Designing a nanobody against a Bacteroidales histidine phosphatase

The target is a histidine phosphatase family protein from a Bacteroidales bacterium. The site is a strand near its C-terminus, with neighbouring loops and a helix.

Target sequence: MAYKELFVLRHAKSSWDEPDKDDIDRALTTRGINDAYSMANRLIKHLKEVDLIVTSHANRAMHTSTIFAGVIGYPFEKIKITSRIYEVSEIQLSTLVKELPEDLTRILIVGHNPTFTYYVNRYLLKSIDNIPTAGIVGMSFNTASWKDISRENLQSSFFEFPKKEQ

Starting nanobody: DVQLVESGGGLVQPGGSLRLSCAASGDPGSVDEWGWYRQAPGKQRELVATIDEGGSTNYADSVKGRFTISRDNAKNTVYLQMNSLRPEDTAVYYCNAELRPSPNRVANYWGQGTLVTVSS

Co-folded model of the target and the binder:
Amino acid sequence: MAYKELFVLRHAKSSWDEPDKDDIDRALTTRGINDAYSMANRLIKHLKEVDLIVTSHANRAMHTSTIFAGVIGYPFEKIKITSRIYEVSEIQLSTLVKELPEDLTRILIVGHNPTFTYYVNRYLLKSIDNIPTAGIVGMSFNTASWKDISRENLQSSFFEFPKKEQ
Amino acid sequence: DVQLVESGGGLVQPGGSLRLSCAASGDPGSVDEWGWYRQAPGKQRELVATIDEGGSTNYADSVKGRFTISRDNAKNTVYLQMNSLRPEDTAVYYCNAELRPSPNRVANYWGQGTLVTVSS
């Protein structure tokens, strides 16, 4: 049965404590690093065999991606970094996803709100209010092509996020 | 992994009845909410009815009094009894199961759909 599976991960918690630092360079907090490790370990069954990790080039997204890759055993040199996920609309993000390699089945994208929340709600009939930092939405589509993913062929989804009492 | 399979669709005359079934495979455990949705050609998928773990039901206004949702926990199955069918009920009917396996995780599963045609 042909399918495509997309994992949509919002970067982990980052700091505003350095006001002179450009937004793109803001670092993860200690809490963010811990959450990223915790979430990667909780999700290893879903993410173990992803074909591709694509990340925003923002520091917080790249760092989050590196943590996940390390936990799930994904080679660091194969992480694809792009500027096409940073400060983009959900329509622009949709274009990027529909251009993903058709021979790849399971893809993790790492990026930012509000775009990521708006983007997943294009597919989730039961929409969510917000993807928190280090939160992830997984969507499985019954189709052979990234160009054809739609609400109509969404077979299953999950939404998972860090525990509040960390 | 959970898979949902709908059955019971078909062609029926206006005023007729059909009973839809949706069975879950893969042992879903405790399903937080079952739902029936439908999609007519050229339209968005819309809610028809839900039943939660406590047995509370909800119906779209267009089907109240005509449709009844029920469940059989032992069989991991949800049903939709559709009476007094009208041509505007023609659609593909989809089953949904929503699971909450932990406070920090929500999962949704959809069936492939079963066609209901109400036509003279």

Numbering runs sequentially along each chain, without an antibody scheme. The binder's CDR3 loop and adjoining framework pair backbone to backbone with target residues Gln155 to Phe161, while binder Glu33 and Glu98 form salt bridges with target Lys126. All structures and effects on binding are computed, reflecting how a structure prediction model rates the interface. Each candidate mutates the baseline, the best binder so far.

Q: What do Asn104Lys, Val106Pro and Tyr109Trp do together in CDR3?

A: The candidate is far inferior by the score, with no reliable pose. In the baseline, Asn104 and Val106 pair with the target backbone at Phe161 and Phe159, and Tyr109 rests on target Ser156. Proline lacks a backbone NH and may disrupt pairing, but no mutation is isolated.

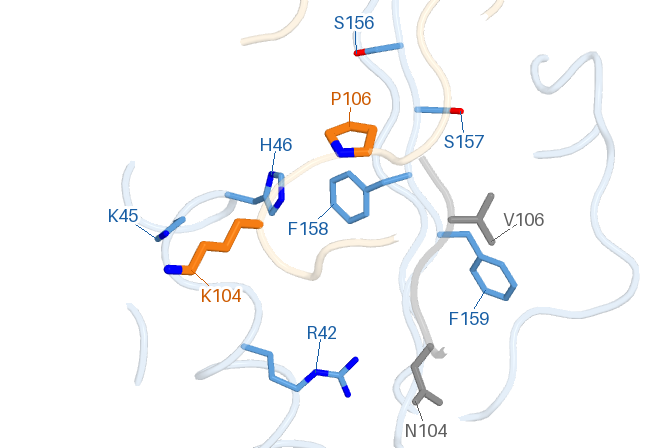
Asn104Lys and Val106Pro overlaid on the baseline pose near target Ser157 to Phe159, with old side chains gray, new ones orange and target residues blue. In every panel, a dashed line is a polar contact in that particular model; the text goes by what most predictions agree on, which may be fewer bonds.

Q: How does Arg105Gln in CDR3 fare?

A: It is expected to reduce affinity greatly. Arg105 hydrogen-bonds to target His46, lies against Phe158 and Glu160, and forms a salt bridge with the latter. Glutamine yields no dependable pose, perhaps because it covers less of this patch.

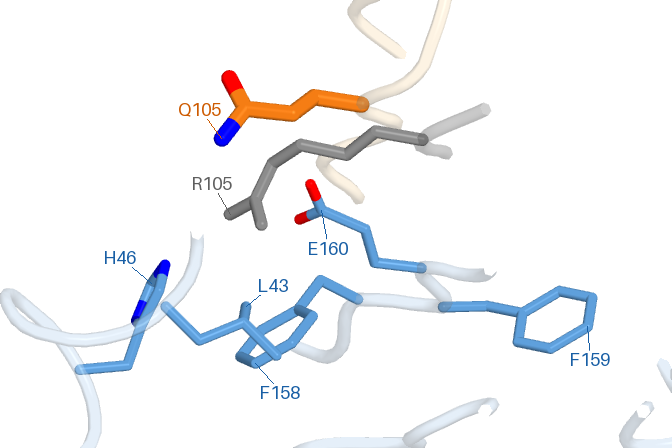
Arg105Gln overlaid on the baseline pose near target His46, Phe158 and Glu160.

Q: What about Asn104Gln, Arg105Lys and Asn108Asp?

A: By the score, this CDR3 trio is far inferior, and its placement is uncertain. Lysine keeps arginine's charge but not its flat tip, while both replaced asparagines pair with the target strand. Their separate effects are unresolved.

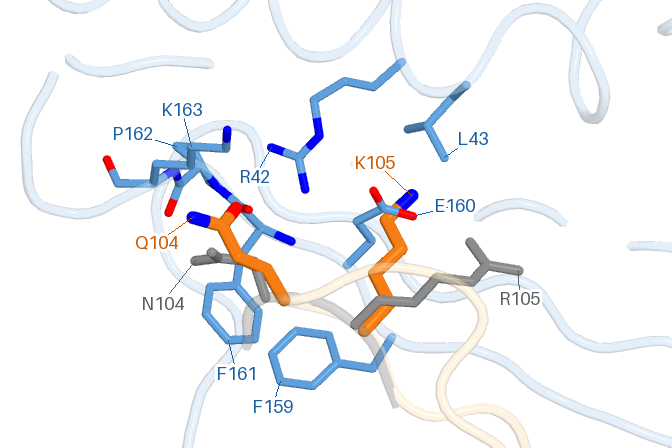
Asn104Gln and Arg105Lys overlaid on the baseline pose near target Phe159 to Lys163.

Q: And Asn108Asp alone?

A: A large reduction in affinity is expected, again without a trustworthy pose. Asn108 bonds to target Ser157 through its backbone, as aspartate also could, so the contacts leave this unexplained.

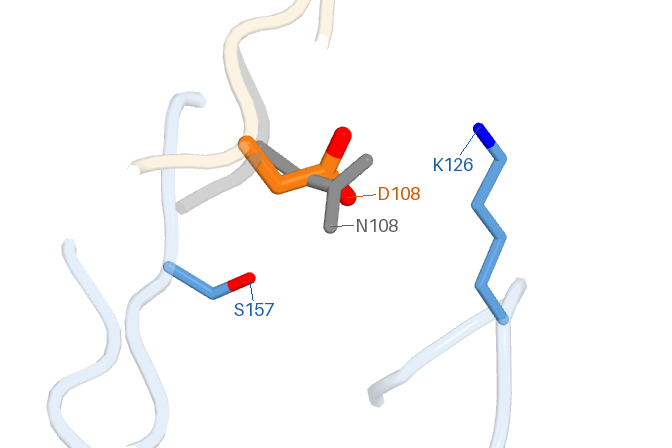
Asn108Asp overlaid on the baseline pose near target Lys126 and Ser157.

Q: What follows from Arg105Tyr?

A: It is expected to enhance affinity and becomes the baseline. Tyrosine gives up the salt bridge and the His46 bond but still lies against target Phe158 and Glu160. Binder Val106 and Ala107 gain packing on Phe159 and Phe158, respectively. A broad, flat side chain apparently matters more here than positive charge.

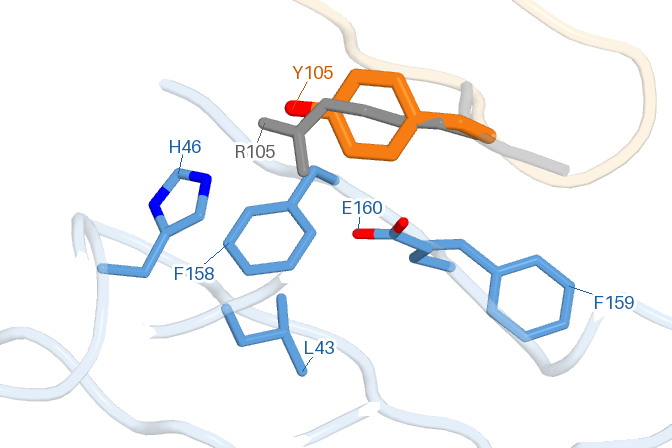
Arg105Tyr beside target His46, Phe158 and Glu160.

Q: How does Asn96Asp, at the base of CDR3, compare?

A: It is inferior by the score. In this baseline Asn96 only grazes target Leu125, whereas aspartate forms a salt bridge with Lys126. That lysine already has acidic partners, so another may cost more in repulsion and lost hydration than it returns.

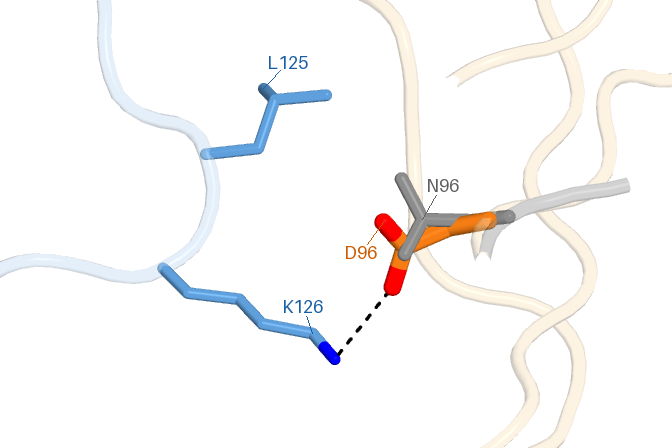
Asn96Asp beside target Leu125 and Lys126.

Q: What is the effect of Tyr109Val?

A: The score is essentially unchanged, and the baseline stays. Tyrosine's packing on target Ser156 gives way to light contact with Gln155 and Ser156. Binder Arg45 and Asn104 gain hydrogen bonds to the target backbone at Glu152 and Pro162. The ring seems dispensable.

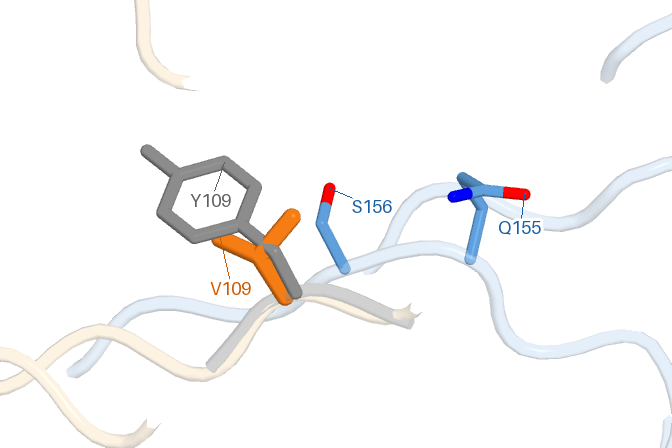
Tyr109Val beside target Gln155 and Ser156.

Q: And Tyr109Gln?

A: This mutation is expected to reduce affinity sharply. Glutamine brushes the same target residues as valine, and Arg45 gains the same bond, but binder Asn104 loses a hydrogen bond to Phe161 and Val106 its packing on Phe159. Tyrosine and valine both favor strand geometry, so they may hold CDR3 in shape better.

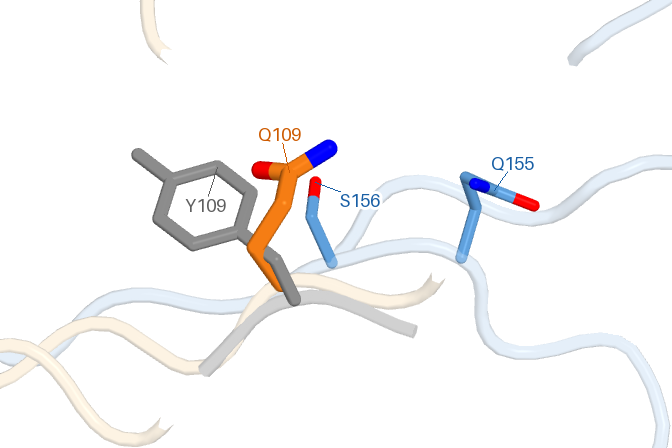
Tyr109Gln beside target Gln155 and Ser156.

Q: How do Glu98Arg, Asn104Tyr and Ala107Asn perform in CDR3?

A: Together they are far inferior by the score, and no convincing pose emerges. Arginine replaces a salt-bridge partner of target Lys126 with a like charge, a plausible liability. Asn104's contacts with Phe161 and Ala107's with Phe158 are also at stake, so the cause is uncertain.

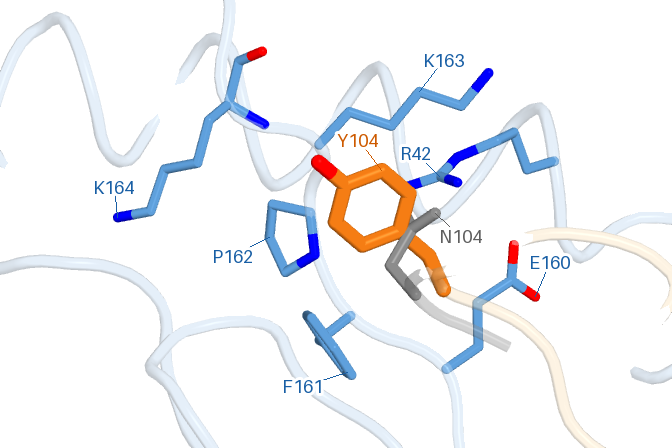
Asn104Tyr overlaid on the baseline pose near target Phe161 to Lys163.

Q: What does Pro103Ala do in CDR3?

A: Expected affinity stays about level, and the baseline is kept. Either residue only skims target Phe161, which may explain the tolerance. Binder Arg45 gains a backbone partner in target Glu152 without evident benefit.

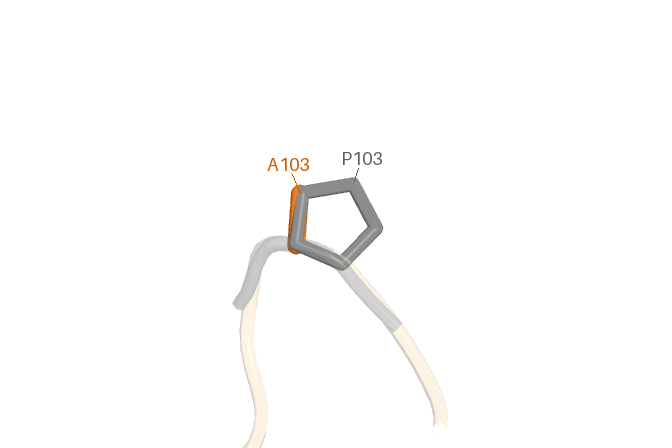
Pro103Ala, with no target residue close enough to be drawn.

Q: What comes of Glu33Asp in CDR1 with Asn104Pro and Tyr109Leu?

A: Affinity is expected to fall considerably. Aspartate keeps the salt bridge to target Lys126, but proline packs on Phe161 and Lys163 without asparagine's hydrogen bonds, and leucine has little contact with Ser156. Binder Ala107 also leaves Phe158. Gains elsewhere, including a bond from binder Tyr105 to His46, evidently do not compensate.

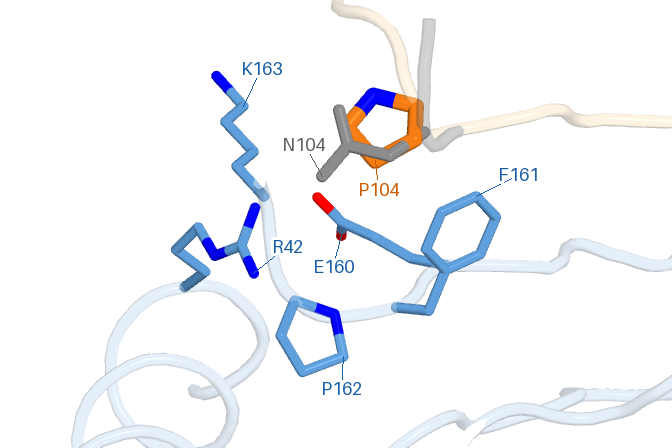
Asn104Pro beside target Phe161 to Lys163.

Q: And Glu33Asp with Val106Phe and Tyr109Asn?

A: The score marks this candidate as far inferior, with no settled pose. Phenylalanine might crowd target Phe159, where valine fits, and asparagine might weaken the strand opposite Ser156. Neither is tested separately from the shortened partner of Lys126.

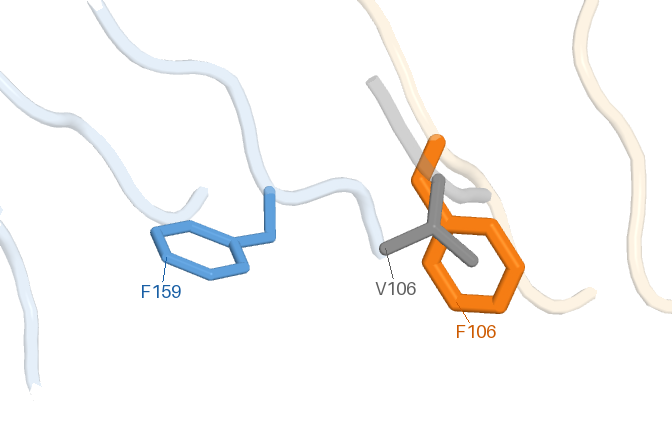
Val106Phe overlaid on the baseline pose near target Phe159.

Q: What happens with Tyr105Asp?

A: It is expected to reduce affinity greatly and cannot be placed reliably. A short acid replaces the ring lying against target Phe158 and Glu160, probably sacrificing packing while repelling the glutamate.

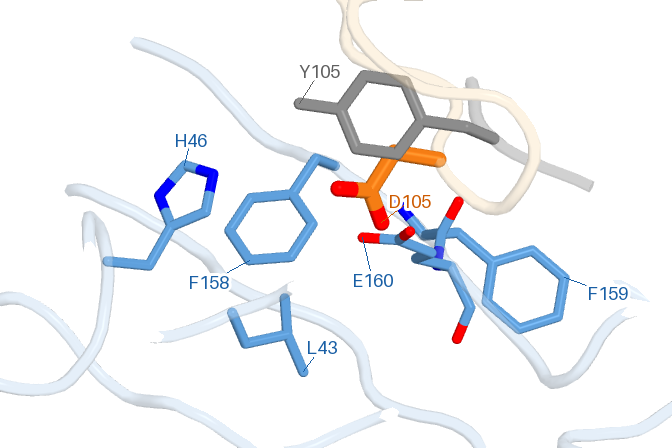
Tyr105Asp overlaid on the baseline pose near target Phe158 and Glu160.

Q: How does Ala107Ile in CDR3 compare?

A: It is superior by the score and becomes the baseline. Alanine packs on target Phe158, yet isoleucine only brushes Ser157 and Phe158. Binder Tyr105 gains a hydrogen bond to His46 and Trp110 packs on Lys126, while Glu33's salt bridge and Val106's packing disappear. Direct contact does not explain the gain; the branched side chain may steady the strand.

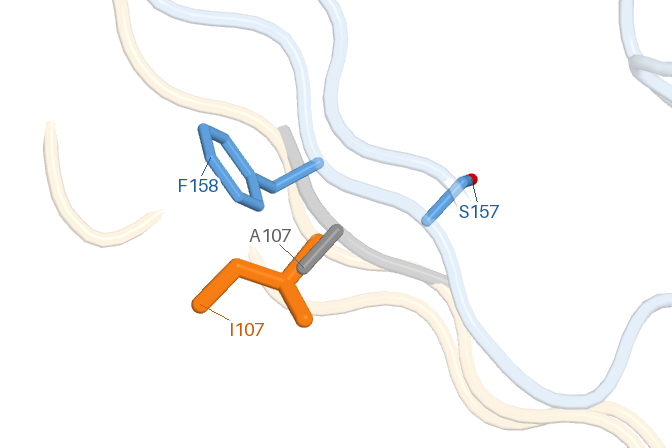
Ala107Ile beside target Ser157 and Phe158.

Q: What about Asp32Ser in CDR1, Asp52Thr in CDR2 and Tyr109Thr?

A: The combination is expected to enhance affinity and is carried forward. Positions 32 and 52 make no lasting target contact before or after, and threonine, branched like valine, trades packing on target Ser156 for a light touch. Binder Glu33 regains Lys126 as Asn96 and Asn108 release it. Binder Tyr37 replaces Arg45 against Leu125, and Arg45 bonds to the backbone of Arg151. No single mutation can be credited.

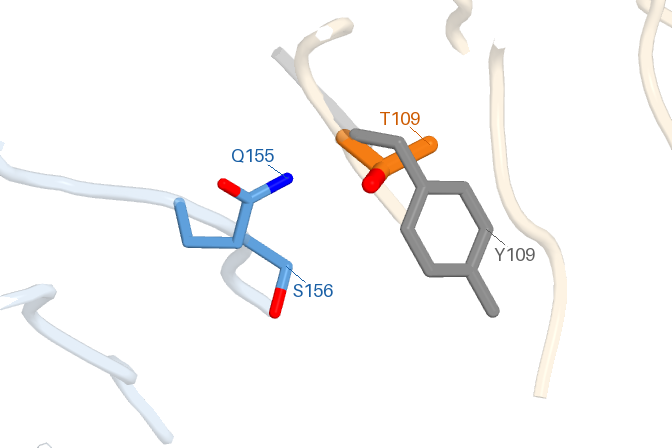
Tyr109Thr beside target Gln155 and Ser156.

Q: What does Asn104Pro do by itself?

A: It is inferior by the score. Packing on target Phe161 and Lys163 persists, but the hydrogen bonds to Phe161's backbone vanish, and binder Arg45 switches from target Arg151 to Glu152. Proline has neither a backbone NH nor an amide side chain, so it probably loosens this end of the pairing.

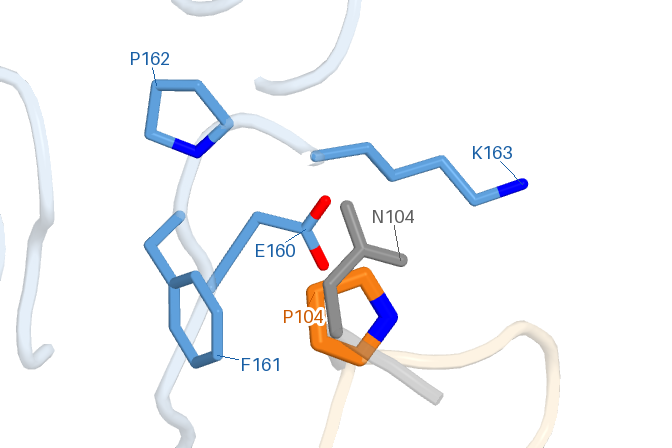
Asn104Pro beside target Glu160 to Lys163.

The best design carries Asp32Ser, Asp52Thr, Arg105Tyr, Ala107Ile and Tyr109Thr. It is far superior to the start by the score, and its interface is predicted with confidence.

Final nanobody: DVQLVESGGGLVQPGGSLRLSCAASGDPGSVSEWGWYRQAPGKQRELVATITEGGSTNYADSVKGRFTISRDNAKNTVYLQMNSLRPEDTAVYYCNAELRPSPNYVINTWGQGTLVTVSS

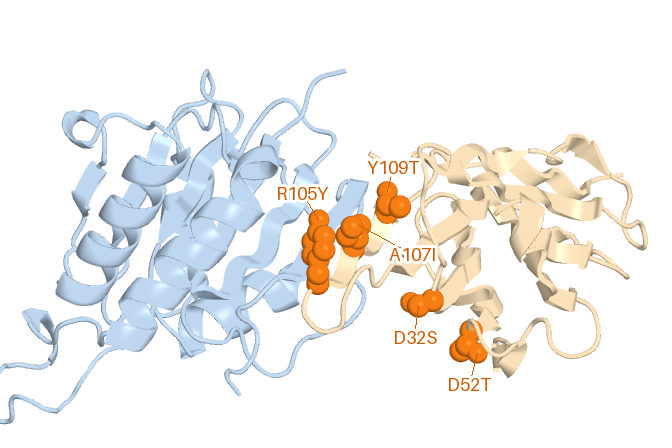
The final complex, target pale blue and binder pale orange, with mutated side chains as orange spheres.

The predictions favor a binder that extends the target's strand, with binder Asn104, Val106, Asn108 and Trp110 pairing with Phe161, Phe159, Ser157 and Gln155. They favor a broad side chain at 105 against target Phe158 and Glu160, with tyrosine the best tried. Isoleucine suits 107, and 109 accepts tyrosine, valine or, with accompanying mutations, threonine. Binder Glu33 and Glu98 supply acids for target Lys126, while Tyr37 and Trp110 cover Leu125 with aromatic rings. The predictions disfavor added aspartates at 96, 105 or 108, glutamine at 105 or 109, and proline at 104.